User: How can a nanobody cover a largely nonpolar helix face while accommodating an arginine on a nearby strand? The target is a DUF1659 domain-containing protein from Evansella.

Target sequence: MGDLTSTRLSVVYIADYTTDGDPVFKVRQFRNILPQASNENLFNAAVAISSLQQHELHRVERNNSYELAE

Starting nanobody: QVQLVETGGGLVQAGGSLRLSCAASGNTSGISVYGWYRQAPGKQRELVAAIAAAGIIDYADSVQGRFTISRDNAKNAVYLQMNSLTPEDTAVYFCNAARVDFRLRTVINDYWGQGTQVTVSS

Co-folded model of the target and the binder:
Amino acid sequence: MGDLTSTRLSVVYIADYTTDGDPVFKVRQFRNILPQASNENLFNAAVAISSLQQHELHRVERNNSYELAE
Amino acid sequence: QVQLVETGGGLVQAGGSLRLSCAASGNTSGISVYGWYRQAPGKQRELVAAIAAAGIIDYADSVQGRFTISRDNAKNAVYLQMNSLTPEDTAVYFCNAARVDFRLRTVINDYWGQGTQVTVSS
């Protein structure tokens, strides 16, 4: 397994619904994430941030990038 | 209980800077997120910046790149550095602290400071 070089967190909110009832998403991305943070800690921080705004929290995504050696 | 006290407000000319401080005292254990809000006359209170664990910091679009939120855990203090101020930034600024139930995804309690006035003249 390669070396973890960066982690991004995407927090997806439902900002609105179309007239047909489909959700309209708003995404906030966070790039200054400590790569060693656990998934539980990142989810809890996303929940904490989401509590300060009005849109429904839809999902939280973690994206890790790894440097491959040979 | 938690007490929040804001300081650092005042009058500044457009283009200037101010640094707001929020001192937290009392039982601050379990605080999940700190936020700075502002309320201009005749407007609703709006979130300006928030800081949570794991490097999660969020800003309102109107202040992105001009304001910086930070936290000093040793002093139980949260700061808002405000640069490139414009008259539209004139408001009372409030510090907020919240405990969140992560399973229920709800605020258990939150606390507010008294507010500090920021006035930006042209």
């Amino acid at each position: 397994m390669g070396d973890l070089t960066s982690t991004r967190l995407s927090v997806v909110y439902i900002a609105d619904y179309t007239t047909d009832g489909d959700p309209v998403f708003k995404v906030r991305q966070f790039r200054n994430i400590l790569p060693q943070a656990s998934n539980e800690n990142l989810f809890n921080a996303a929940v904490a941030i989401s509590s300060l705004q009005q849109h429904e929290l839809h999902r939280v995504e973690r994206n890790n990038s790894y440097e491959l050696a040979e | 209980q938690v007490q929040l006290v804001e300081t650092g407000g005042g009058l500044v000319q457009a283009g200037g800077s101010l640094r707001l401080s929020c001192a937290a005292s009392g039982n601050t254990s379990g605080i999940s997120v700190y936020g700075w809000y502002r309320q201009a006359p005749g407007k609703q209170r709006e979130l300006v910046a928030a800081i949570a664990a794991a490097g999660i910091i969020d800003y309102a679009d109107s202040v992105q790149g001009r304001f910086t939120i930070s936290r000093d855990n040793a002093k139980n203090a949260v700061y808002l550095q405000m640069n490139s101020l414009t008259p539209e930034d004139t408001a009372v600024y409030f510090c907020n602290a919240a405990r969140v139930d992560f399973r229920l995804r709800t605020v258990i309690n939150d606390y507010w400071g008294q507010g500090t006035q920021v006035t930006v003249s042209s």

Reply: The starting binder rests V33, L47, A52, V100, F102 and R105 against the helix. Its I56 reaches between helix and strands, and its D58 forms a salt bridge with target R28. Numbering is sequential along each chain, rather than by an antibody scheme. All structures and binding effects here come from computer models, not measurements.

User: What happens with Y34H and A50D in the binder?

Reply: Predicted binding is much weaker. Y34 in CDR1 grazes target L52, and A50 in CDR2 grazes target I49 and L52; the mutant cannot be placed reliably. A carboxylate beside these nonpolar residues may be costly, though the two substitutions are not separated.

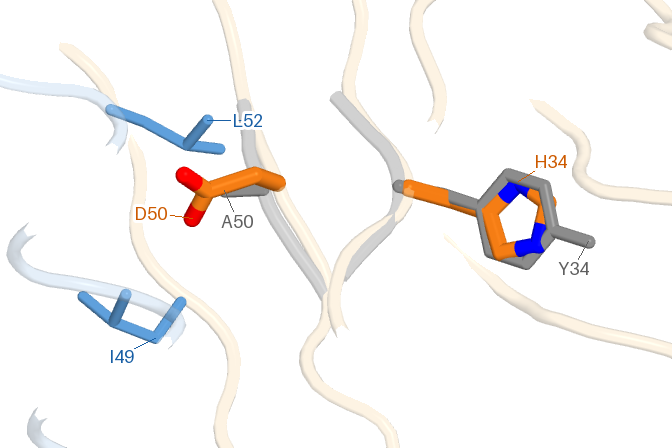
A50D and Y34H overlaid on the earlier pose near target I49 and L52, with old side chains gray, new ones orange and target residues blue. These views use one predicted model apiece and draw its polar contacts as dashes; the text follows the consensus of the predictions, so the two can differ.

User: What about F102M in CDR3?

Reply: Computed binding is essentially unchanged. Methionine lies against target N44 and V47 just as phenylalanine does, suggesting that the ring is dispensable. The starting sequence remains the working design.

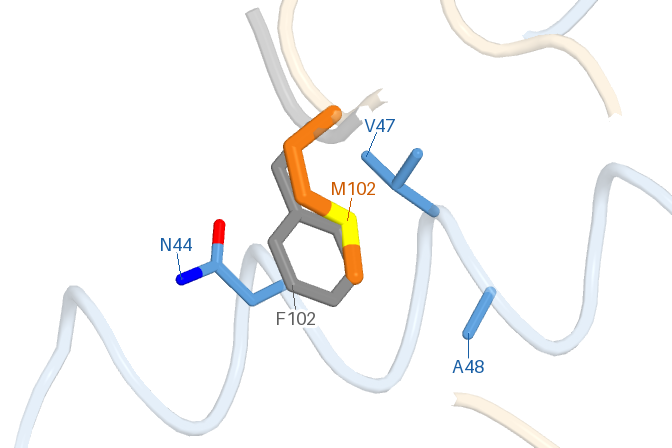
F102M beside target N44, V47 and A48.

User: And I56L in CDR2?

Reply: This mutant is expected to be a stronger binder and becomes the working design. Leucine keeps isoleucine's contacts with target L9, F30, I33, A45 and I49, and adds A46. Moving the branch one carbon farther from the backbone probably fits this hydrophobic pocket better.

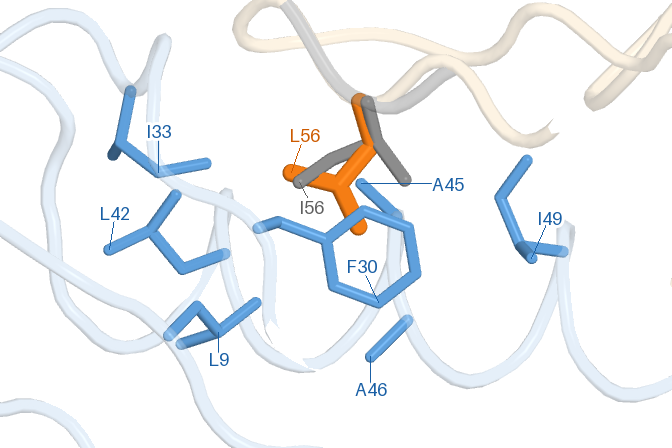
I56L among target L9, F30, A46 and I49.

User: How do G55S and L56P fare?

Reply: Computed binding goes down sharply. Binder G55 only brushes target N32, but L56 occupies the pocket, and the mutant has no dependable pose. Proline could both underfill the pocket and distort CDR2, although serine may contribute.

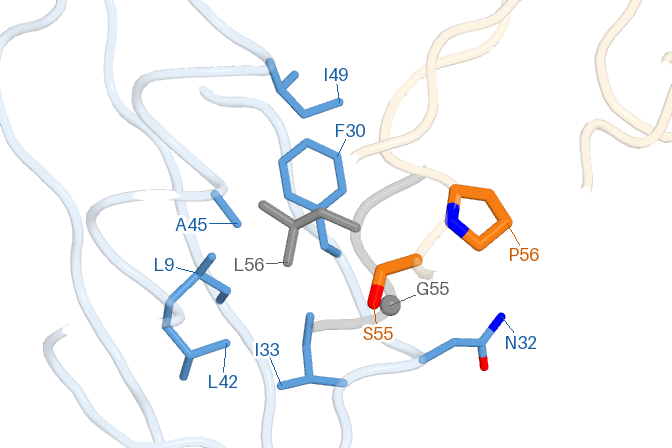
L56P and G55S overlaid on the earlier pose near target F30, N32 and I49.

User: What do I51Y and V100P do?

Reply: They are expected to hurt. In CDR2, tyrosine loses I51's faint contact with target I49, while proline in CDR3 retains valine's contact with target A48. Packing shifts elsewhere, with some gains, but binder V33 leaves target I49 and binder R105 leaves target V47. Neither substitution can be singled out.

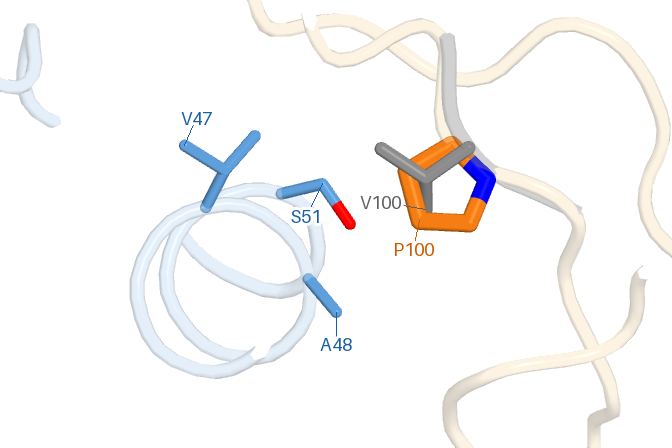
V100P near target V47, A48 and S51.

User: How does F102M behave alongside L56?

Reply: It is about level by the score. Either side chain meets target N44 and V47, and binder V33's lost contact with target I49 has little apparent cost. F102 stays.

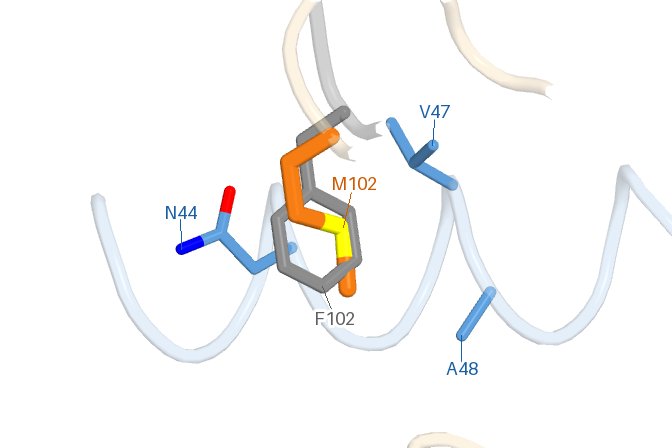
F102M with target N44, V47 and A48.

User: And F102Y?

Reply: Predicted binding holds steady, so the working design stands. Tyrosine covers the same target N44 and V47, with no evident benefit from its hydroxyl. Binder V33 again slips off target I49.

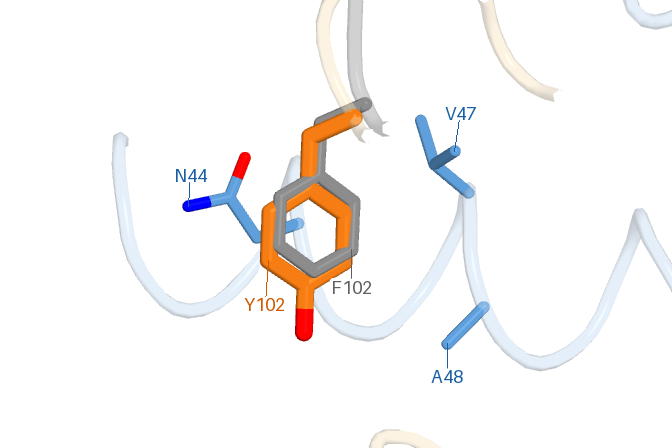
F102Y beside target N44, V47 and A48.

User: What comes of L56W?

Reply: The mutant is far inferior by the score. Leucine nestles between the target's helix and strands, whereas tryptophan yields no trustworthy binding arrangement. Its rigid double ring is probably too bulky, so hydrophobicity alone seems insufficient.

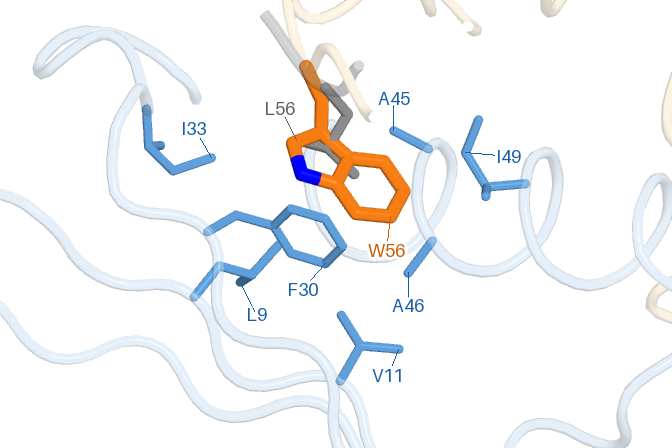
L56W among target L9, V11, F30 and I49.

User: What about A54L in CDR2?

Reply: Computed binding goes up, and L54 joins the working design. Alanine only skims target I33, L34, A37, L42 and A45; leucine settles against A37, N41 and L42. The longer side chain plausibly buries more nonpolar surface where loop meets helix. Neighboring contacts rearrange, with binder A52 releasing target A45 and binder L56 releasing target I33.

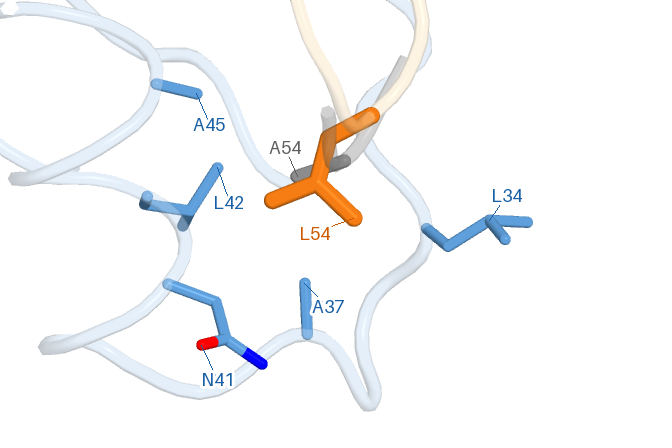
A54L near target A37, N41 and L42.

User: And L56R?

Reply: It is expected to hurt severely. Leucine's contacts with target L9, F30, A45, A46 and I49 give way to an uncertain pose. Arginine would probably have to shed water from its charged group to enter this oily pocket, with little compensation.

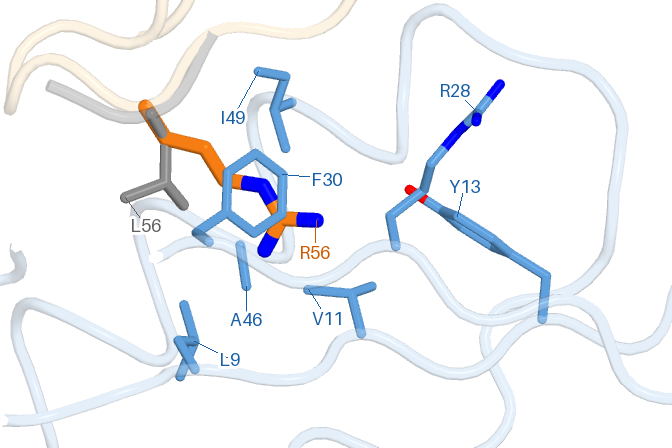
L56R overlaid on the earlier pose near target L9, R28, F30 and I49.

User: How does G35I with N96Q turn out?

Reply: Predicted binding is far weaker. G35 in CDR1 and N96 in CDR3 both lightly touch target L52. Glutamine remains marginal, while isoleucine presses against that leucine and binder framework residue L47 loses its hold on it. Added bulk may displace existing packing, though either substitution could be responsible.

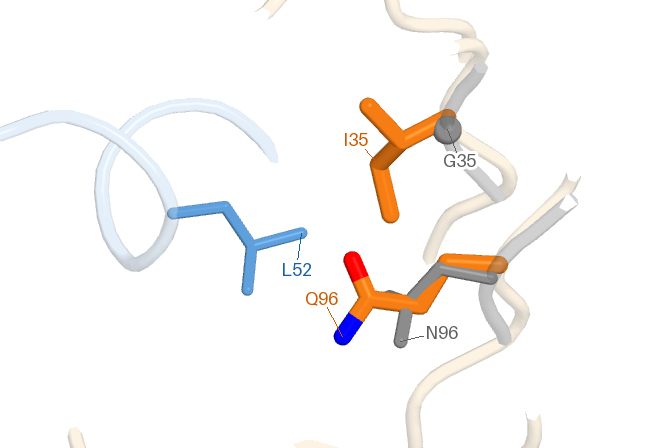
G35I and N96Q around target L52.

User: What about A52P with R105S?

Reply: This is expected to be a much weaker binder. Proline in CDR2 keeps alanine's contact with target I49 and adds A45, but serine in CDR3 scarcely reaches target V47, where arginine lies against both F43 and V47. Despite gains elsewhere, binder L54 also loses target A37 and L42. A reshaped CDR2, the shorter serine, or both could explain the drop.

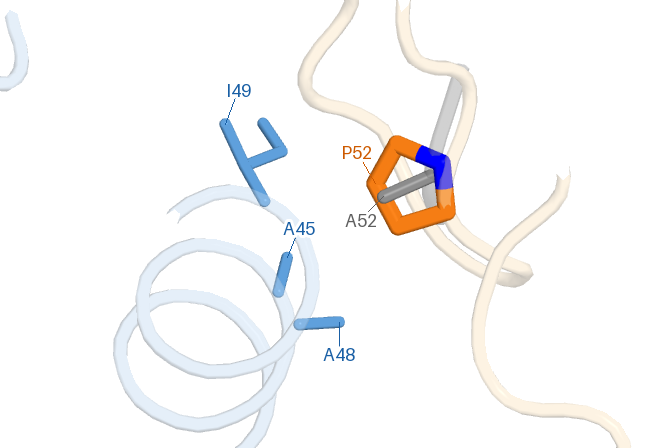
A52P beside target A45, A48 and I49.

User: And Y34E with F102Y?

Reply: Computed binding hardly moves, and neither is kept. Binder position 34 still just grazes target L52, and position 102 still meets target N44 and V47. Glutamate is perhaps tolerated because it sits at the margin of the contact.

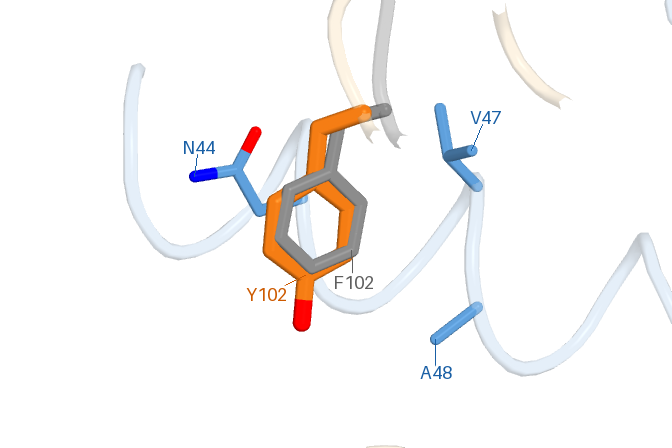
F102Y near target N44, V47 and A48.

User: What follows from L56I and V100G?

Reply: Predicted binding is much weaker. With no reliable pose, neither the pocket contacts nor binder position 100's contact with target A48 can be traced. Isoleucine is accommodated in the starting design, so suspicion falls partly on glycine, which removes a side chain and may loosen CDR3. The pairing leaves that unproven.

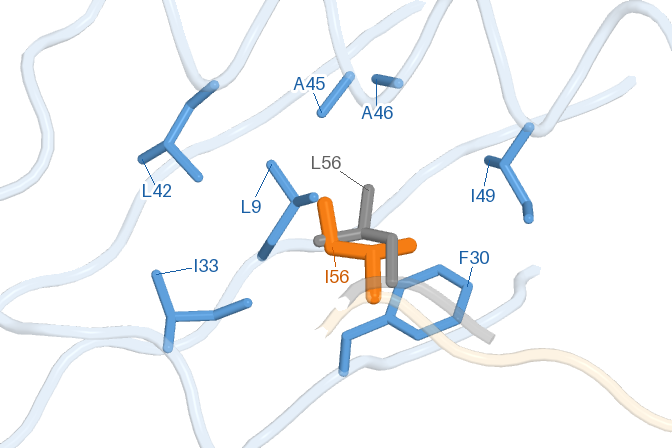
L56I among target L9, F30, A46 and I49.

User: How about Y34H with D58N?

Reply: The mutant is superior by the score, and both substitutions enter the working design. Histidine, like tyrosine, only brushes target L52. In CDR2, asparagine replaces the salt bridge to target R28 with a hydrogen bond and stays against target I49, where binder V33 takes over a contact from binder A50. A neutral amide may be easier to bury there than a carboxylate, but neither substitution is tested alone. Histidine's acceptance here also points toward A50D as the earlier liability.

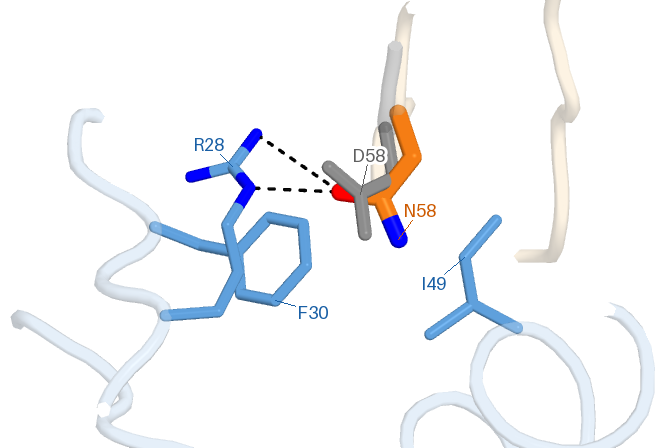
D58N beside target R28, F30 and I49.

User: What does F102M do in this background?

Reply: It is expected neither to help nor to hurt. Contacts with target N44 and V47 persist, again suggesting a permissive patch, and F102 remains.

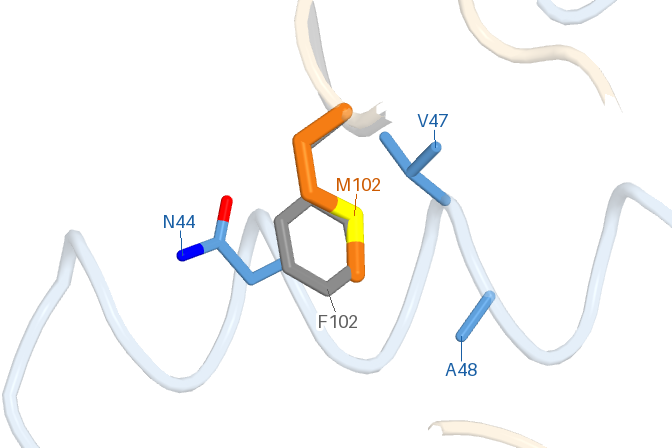
F102M alongside target N44, V47 and A48.

User: And G55D?

Reply: Predicted binding is about the same, so G55 stays. Neither residue makes a lasting target contact from this CDR2 position, and the added charge probably remains in water.

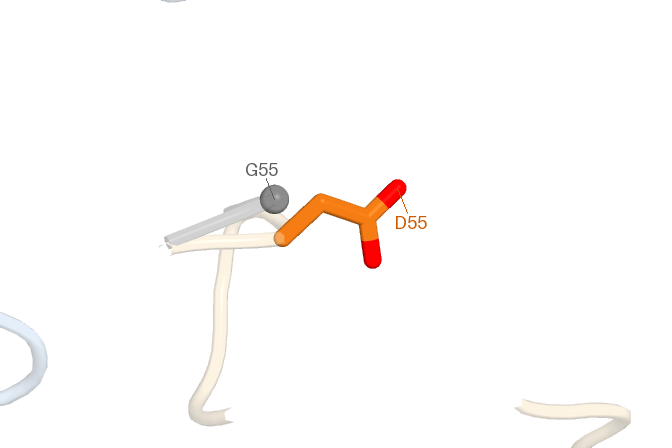
G55D, with no target residue close enough to draw.

User: Which design is best overall?

Reply: The one carrying Y34H, A54L, I56L and D58N. Its predicted binding is much stronger than the starting design's, with moderate confidence in the modelled interface.

Final nanobody: QVQLVETGGGLVQAGGSLRLSCAASGNTSGISVHGWYRQAPGKQRELVAAIAALGLINYADSVQGRFTISRDNAKNAVYLQMNSLTPEDTAVYFCNAARVDFRLRTVINDYWGQGTQVTVSS

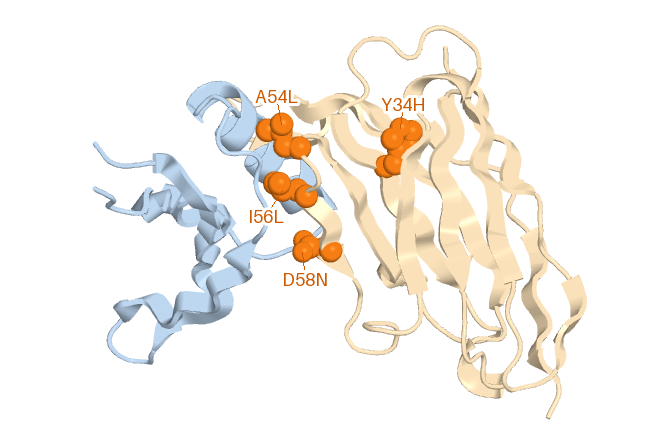
The final complex, with the target pale blue, the binder pale orange and side chains differing from the start as orange spheres.

User: What does this target want from a binder?

Reply: The predictions favor a CDR2 with well-fitted aliphatic side chains: leucine at 56 in the pocket around target L9, F30 and I49, and leucine at 54 against target A37, N41 and L42. They also favor neutral N58, at least together with H34. Its side chain and the backbone of binder I57 both hydrogen-bond to target R28.

Binder V33, L47, A52 and V100 supply nonpolar cover for target A48, I49 and L52, while binder R105 lies along target V47 and L57 and hydrogen-bonds to the latter's backbone. Binder position 102 accepts phenylalanine, methionine or tyrosine.

The clearest things to avoid are tryptophan and arginine at binder position 56. Paired substitutions also caution, less directly, against prolines in the contacting loops, charge at 50, added bulk at 35 and 96, and trimming the side chains at 100 or 105.